# Side-chain swaps in a minibinder against a DUF4446 protein

The target is a DUF4446 domain-containing protein from Armatimonadota, possibly a single domain of it.

Target sequence: MEQKLAELEGRSTRLENALAVSKRHLGLVRYDAFDDVGGNQSFTMAVYDDAGNGAVLTSIIGRTDCRVYCKPLVNGRSERDLSQEEQRAIREAKAAGPKPILSPE

Starting binder: MKILEKREYEVYSDDEKGIDISVSIYYLEDDGEIYTLIAVDRSINGDSNFVAFVLLDENIDILKVKFYKEGFDESFEKIMELIQ

Backbone model:
């Protein structure tokens, strides 16, 4: 009996954790410093859950390599200074609101 | 290892050059722990030539950043092995 209850609580906790960490807030800013050689493929994306936990991702996609930089967001804040593009991505995420879910909450 | 959710976003598309860049966000569960895997995939004429992964734990700490110059499926298998 007690083992079955612990199993059900473990399953319920995993489902609740999955919902809580769904990163359904997204903002995107693209860079177009040059328009002739794929230089506009770089971007900054803010992605976070309803509690403001997530990341701000910057991808620089160049000629022969791809670089990705990531700054954590905790409760909507970063301990590191955010660039103007990173701040814009967060503002875009707030303006767009959470992404839709198939089922009502 | 389970994939709880995948969200995919097209970030860039140039039909004339055949270049597409997408970002996929995977929510993974392994033995009660939640991970977020962010995948950046650049393809040329339908073939991936750069794949980058950023792996975050449940506290949003960056665990790994890996880059691959092979197809997406091969790259995905490699990063999944590193998570386990």
């Amino acid at each position: 009996m007690e083992q079955k209850l612990a199993e059900l609580e473990g399953r319920s906790t995993r489902l609740e954790n999955a919902l809580a960490v769904s990163k359904r807030h997204l903002g995107l800013v693209r860079y177009d410093a040059f328009d002739d050689v794929g230089g506009n493929q770089s971007f900054t994306m803010a992605v976070y859950d309803d509690a403001g936990n997530g990341a701000v991702l910057t991808s620089i996609i160049g000629r022969t390599d791809c670089r990705v930089y990531c700054k954590p967001l905790v409760n909507g804040r970063s301990e590191r200074d955010l660039s103007q593009e990173e701040q814009r991505a967060i503002r875009e995420a707030k303006a767009a609101g959470p992404k839709p879910i198939l089922s009502p909450e | 290892m389970k994939i709880l959710e995948k969200r995919e976003y097209e970030v860039y598309s140039d039909d004339e050059k055949g270049i597409d860049i997408s970002v996929s966000i995977y929510y993974l569960e392994d033995d009660g722990e939640i991970y977020t895997l962010i995948a950046v995939d650049r393809s040329i004429n339908g073939d991936s030539n750069f794949v980058a992964f950023v792996l975050l734990d449940e506290n949003i700490d960056i665990l790994k950043v890996k880059f691959y110059k092979e197809g997406f499926d091969e790259s995905f298998e490699k990063i999944m092995e590193l998570i386990q």

All structures and all shifts in binding described here are computed, and none has been checked by experiment.

## Binder strands 3 and 6 and the loop after strand 5

Step 1. What does I21T/F67R do, in the binder's third and sixth strands?

Result: The pair is predicted to stabilize the complex and becomes the baseline, the best design so far, on which further swaps are made. Binder I21 lies against target Q41 and I61, whereas the smaller threonine meets target F43. At binder position 67, phenylalanine rests on the target's own R67, while arginine only grazes it and C66. Binder L4, R7 and V23 also pick up contacts, so the gain may arise elsewhere, and neither swap can claim it alone.

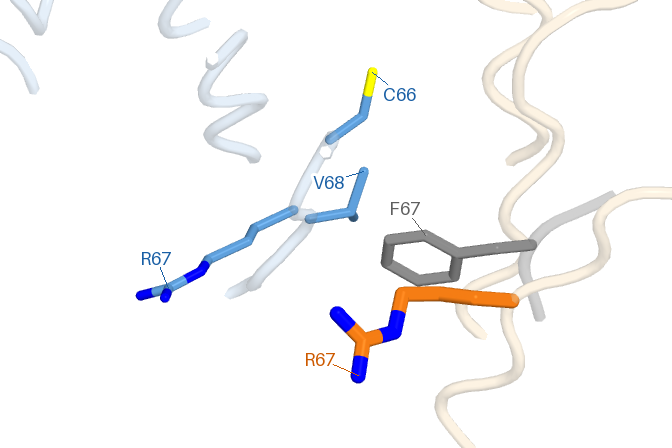
F67R near target C66, R67 and V68, with the old side chain in gray, the new one in orange and target residues in blue. Only one of the repeated predictions is pictured each time, with dashes for its possible hydrogen bonds; the text counts only contacts that most of the models share.

Step 2. How does the loop after strand 5 take I60S?

Result: The calculation favors serine, and it joins the baseline. Isoleucine packs against target G54 and P72. Serine instead sits against target N53 and hydrogen-bonds to its backbone and to target K23, while binder Y27 gains a bond to the K23 backbone. A small hydroxyl probably suits this polar spot better than a hydrocarbon, even though the new contacts of binder L4, R7 and V23 disappear.

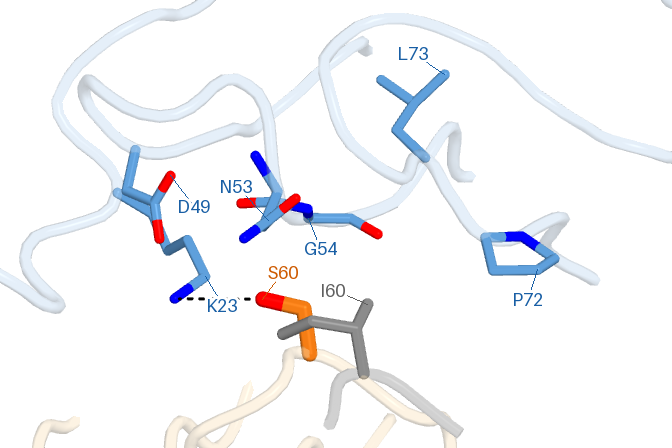
I60S among target K23, N53, G54 and P72.

## Across the binder's sheet

Step 3. What follows from N49M in strand 5?

Result: Methionine is predicted to be deleterious and is dropped. Asparagine only brushes target C66, and the longer, nonpolar methionine finds no lasting partner. Binder Y12 also loses touch with target G39 and N40. The local contacts say little about why.

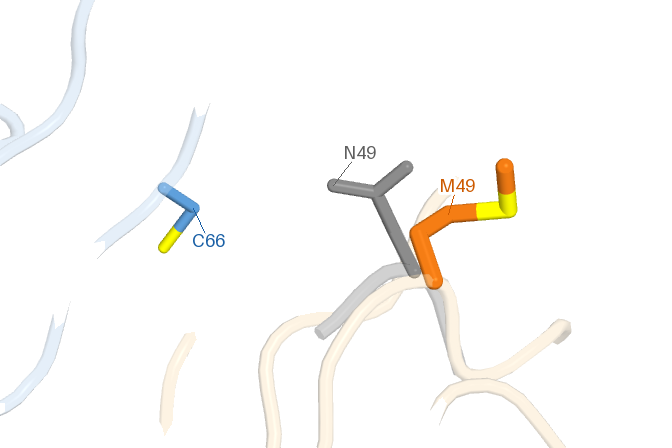
N49M beside target C66.

Step 4. What about V11I/V23I, an extra methylene in both a loop and strand 3?

Result: This design underperforms in silico, so both valines stay. Binder I11 keeps the valine's contacts with target L28 and F43 and adds packing and a backbone hydrogen bond with target R30. Binder I23 meets target F43 and M45, just as valine does. Binder Y12 loses target N40, but the contacts do not clearly explain the setback or assign it to either swap.

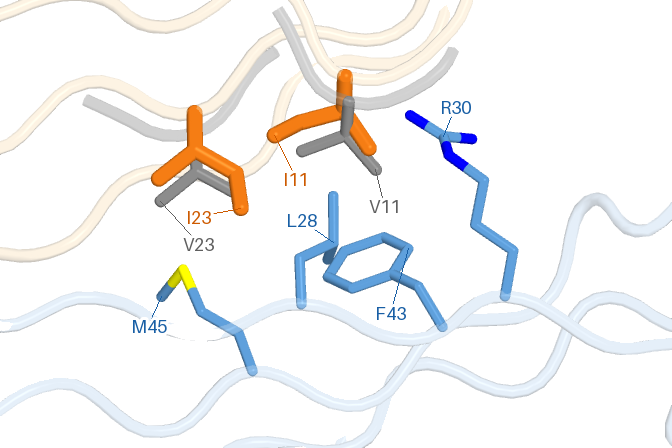
V11I/V23I with target L28, R30, F43 and M45.

Step 5. How does R42Y fare in strand 4?

Result: Tyrosine is predicted to destabilize the complex and is not kept. Arginine hydrogen-bonds to target Q41 and packs on I61, while tyrosine only lies against Q41. The binder shifts, its Y12 moving from target G39 and N40 to R30 and its V11 leaving F43. A rigid ring may be less able than a flexible polar chain to find a hydrogen bond here.

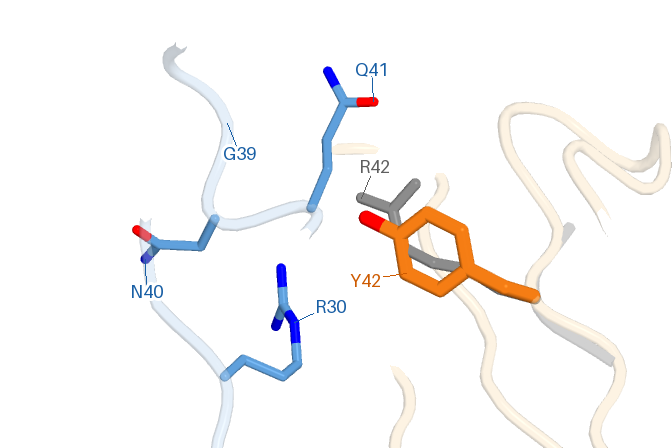
R42Y near target R30, G39, N40 and Q41, with the old binder laid onto the new pose.

Step 6. What happens with R7W/V40F, which puts aromatic rings on strands 1 and 4?

Result: The calculation disfavors the pair, and the baseline stands. Tryptophan packs on target K23, R24 and I101 but gives up the arginine's hydrogen bond to the I101 backbone. Phenylalanine keeps the valine's contact with target F43 and reaches L57 and V68 too. Meanwhile, binder Y27 loses its bond to the target K23 backbone. The added packing may not repay the lost bonds, though the two swaps cannot be judged separately.

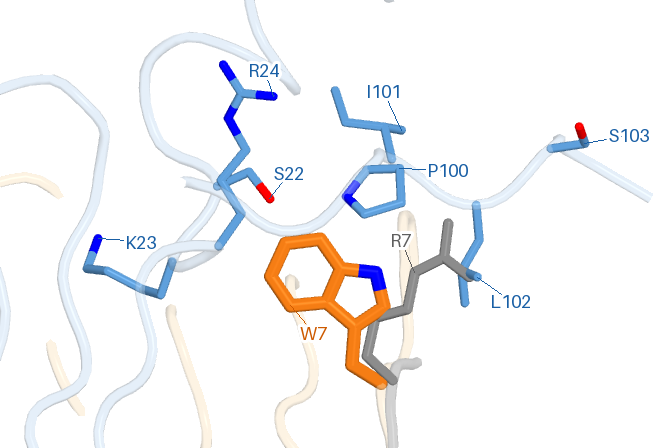
R7W with target K23, R24, I101 and their neighbors.

Step 7. And R7L/F50W, in strands 1 and 5?

Result: The combination is predicted to be deleterious and is set aside. Leucine cannot form the arginine's bond to the target I101 backbone and hardly reaches that residue. Tryptophan covers target C66, R67 and V68, as phenylalanine does, and adds a hydrogen bond to the C66 backbone. The visible loss is at binder position 7, but a cost from the larger ring cannot be excluded.

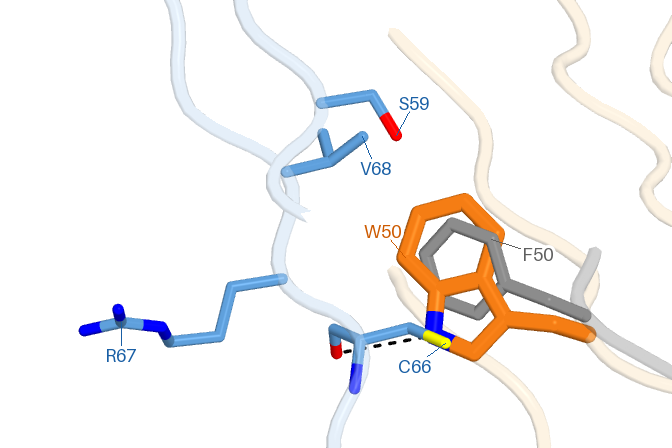
F50W with target S59, C66, R67 and V68.

Step 8. What does E58D do in the loop after strand 5?

Result: The swap is predicted to be neutral, and glutamate remains. Glutamate just skims target V21, and the shorter aspartate makes no consistent contact. Binder S60 loses its bond to target K23 with no clear penalty, which suggests that this bond alone is not decisive.

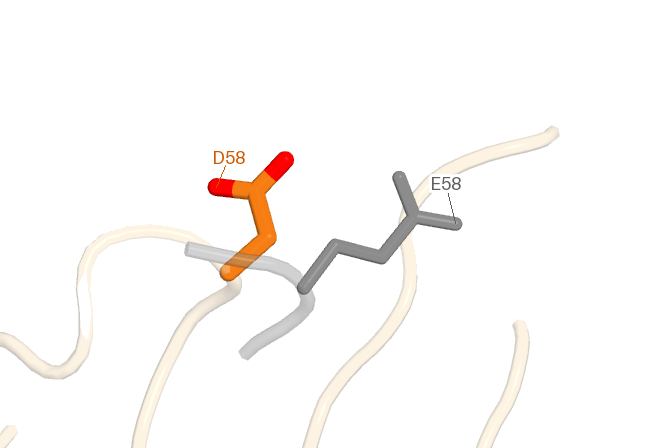
E58D, with no target residue close enough to be drawn.

Step 9. How does strand 5 respond to F50L?

Result: Leucine is strongly disfavored by the calculation and is discarded. Phenylalanine spans target C66, R67 and V68, whereas leucine holds none of them. Binder R67 also loses a bond to the target C66 backbone, and binder S60 and I62 lose links to target K23 and P72. Leucine is hydrophobic too, so the likely problem is that it engages nothing in place of the ring.

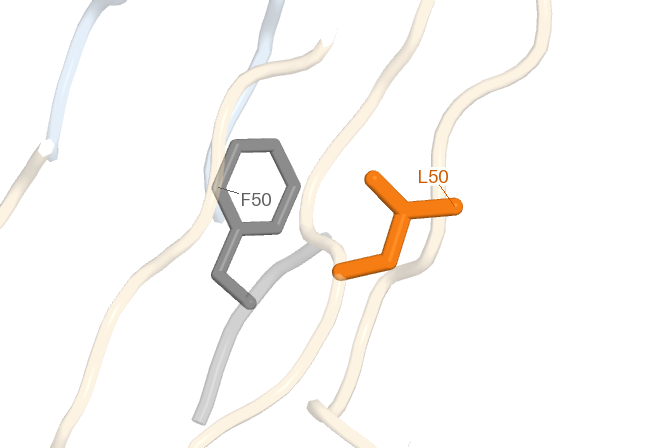
F50L, with the old binder laid onto the new pose and no target residue near enough to draw.

Step 10. What comes of R7F/I25S, in strands 1 and 3?

Result: The pair underperforms in silico and is not adopted. Phenylalanine touches target I101 but cannot hydrogen-bond to its backbone. Binder I25 lightly contacts target K23 and V47, and serine retains only the faint K23 contact. Every replacement of binder R7 so far loses the same bond and fares worse. That suggests the arginine is useful, although each replacement comes with a second swap.

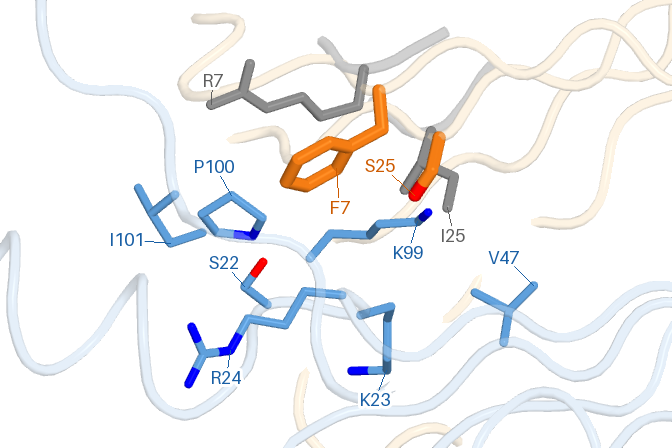
R7F/I25S near target K23, V47 and I101.

## The contacts around target R30 and Q41

Step 11. What does Y12Q change in strand 2?

Result: The calculation finds little difference, so tyrosine stays. Tyrosine lies along target G39, N40 and Q41 and bonds to the G39 backbone. In a shifted pose, glutamine packs on target L28 and R30, hydrogen-bonding to R30 and the L28 backbone. Binder D14 gains a salt bridge with R30, while binder V11 and V23 leave target F43. The polar gains and packing losses appear to cancel.

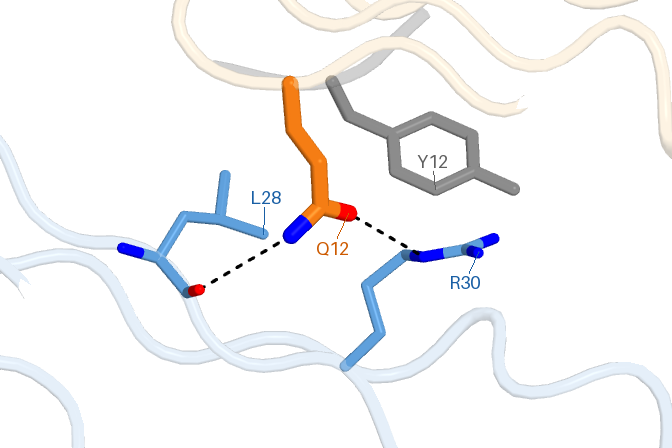
Y12Q with target L28 and R30, the old binder laid onto the new pose.

Step 12. What is the effect of V11P/R42Q, in a loop and strand 4?

Result: This design outperforms the baseline in silico and replaces it. Proline gives up the valine's packing on target L28 and F43. Glutamine trades the arginine's contacts with target Q41 and I61 for a bond to the Q41 backbone and packing on F43. The pose shifts: binder R7 exchanges its bond to target I101 for one to S22, and binder Y9 gains a bond to the target K23 backbone and packing on K99.

Unlike the tyrosine of step 5, glutamine preserves a hydrogen bond from binder position 42, and proline may restrain its loop. Either could contribute, since neither is tested alone.

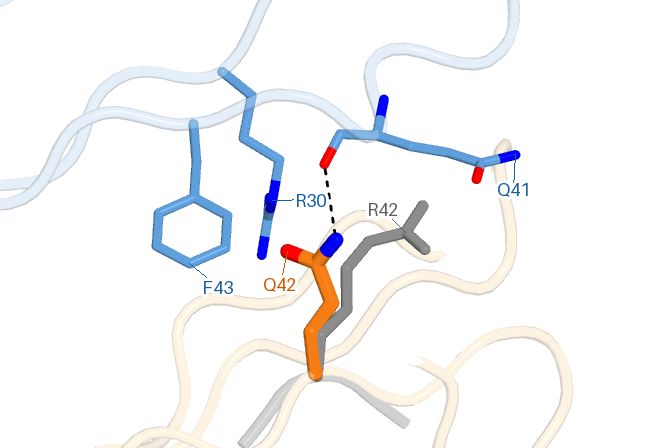
R42Q near target R30, Q41 and F43, with the old binder laid onto the new pose.

## The two ends of the binder's sheet and strand 5

Step 13. How does Y9F/F50Q fare, in strands 1 and 5?

Result: The pair is predicted to destabilize the complex severely and is rejected. Without the hydroxyl, binder F9 still packs on target L26 but loses K99 and the bond to the K23 backbone. Binder F50 contacts target F43, S59, C66 and V68 in the baseline, while glutamine here scarcely reaches C66. The binder shifts, and its Y12 loses a backbone bond with target R30. This step alone cannot divide the cost between the swaps.

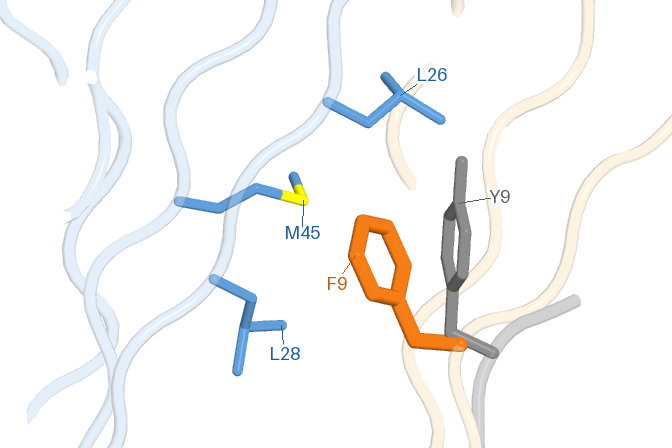
Y9F near target L26, L28 and M45, with the old binder laid onto the new pose.

Step 14. What about Y27R/R67A, in strands 3 and 6?

Result: Together they are predicted to be neutral, and the baseline is unchanged. Tyrosine packs on target S22 and bonds to the K23 backbone, whereas arginine finds no stable partner. Alanine at binder position 67 keeps target V68 but loses C66, and binder V65 gains contact with V68. Neither original side chain looks essential, though opposing effects could be hidden.

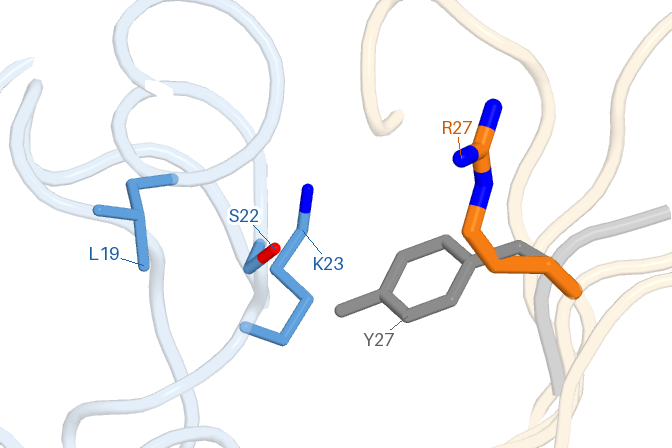
Y27R near target L19, S22 and K23.

Step 15. What does F50Q do by itself?

Result: Glutamine is predicted to be beneficial and enters the baseline. It gives up the ring's contacts with target C66 and V68, but packs on F43 and I61 and hydrogen-bonds to S59 and the Q41 backbone. Binder I62 and V65 gain packing as well, though binder Q42 leaves F43. The amide apparently satisfies polar groups that neither phenylalanine nor leucine can.

This design differs from that of step 13 only in retaining binder Y9. The large loss there therefore traces to Y9F, at least alongside Q50, perhaps because the tyrosine hydroxyl holds the pose that glutamine needs.

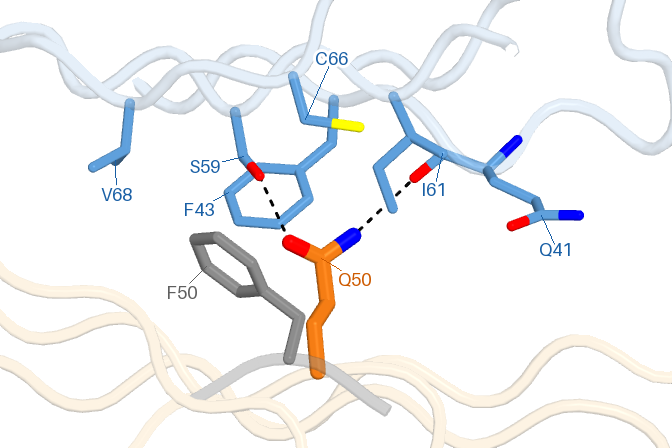
F50Q among target Q41, F43, S59, I61, C66 and V68.

Step 16. What does I34L do in strand 4?

Result: Leucine underperforms by a wide margin in silico, so isoleucine stays. Neither maintains contact with the target, yet binder E8 and Y12 lose backbone bonds with target L102 and R30, and binder Y9 leaves I101. The cause is not evident at the site. Isoleucine's beta-branched side chain generally suits strands and may help hold the binder's sheet in shape.

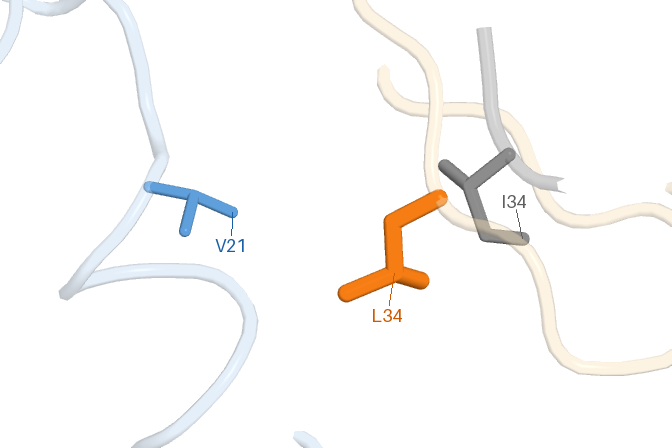
I34L beside target V21.

## The whole interface

The best design comes from step 15 and carries V11P/I21T/R42Q/F50Q/I60S/F67R. The calculation favors it far above the starting binder, and its predicted interface is confident.

Final binder: MKILEKREYEPYSDDEKGIDTSVSIYYLEDDGEIYTLIAVDQSINGDSNQVAFVLLDENSDILKVKRYKEGFDESFEKIMELIQ

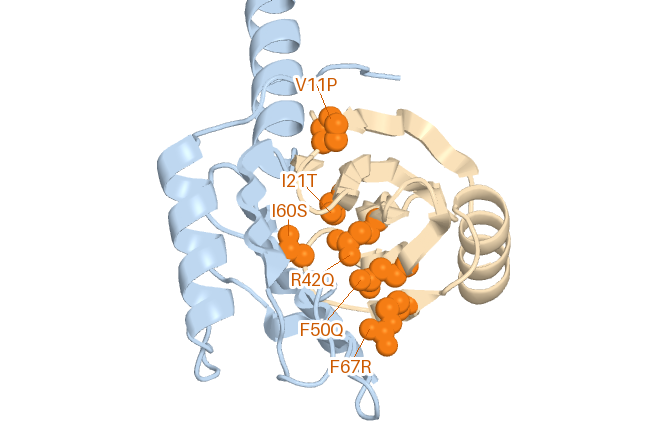
The final complex, with the target in pale blue, the binder in pale orange and side chains that differ from the start as orange spheres.

The predictions favor a nonpolar center with well-placed hydrogen bonds around it. Binder V23, I38, V40 and V54 cover target L26, F43, M45, V47, L57 and C70, while binder I62 and V65 pack along target V68 to P72. Binder K6 and E8 pair through their backbones with target E105 and L102.

The clearest side-chain preferences are tyrosine at binder position 9, bonding to the target K23 backbone, glutamine at 50, reaching target Q41 and S59, and serine at 60, beside target K23 and N53. Glutamine at 42, proline at 11, threonine at 21 and arginine at 7 and 67 have support only from paired swaps. Binder positions 12, 27, 58 and 67 appear to tolerate the changes tried.

The calculations argue against removing the hydroxyl from binder Y9, and against leucine at 50, tyrosine at 42 or methionine at 49. Added hydrophobic bulk brings no predicted gain in these steps, and even a conservative swap without target contacts, such as I34L, can carry a large computed cost.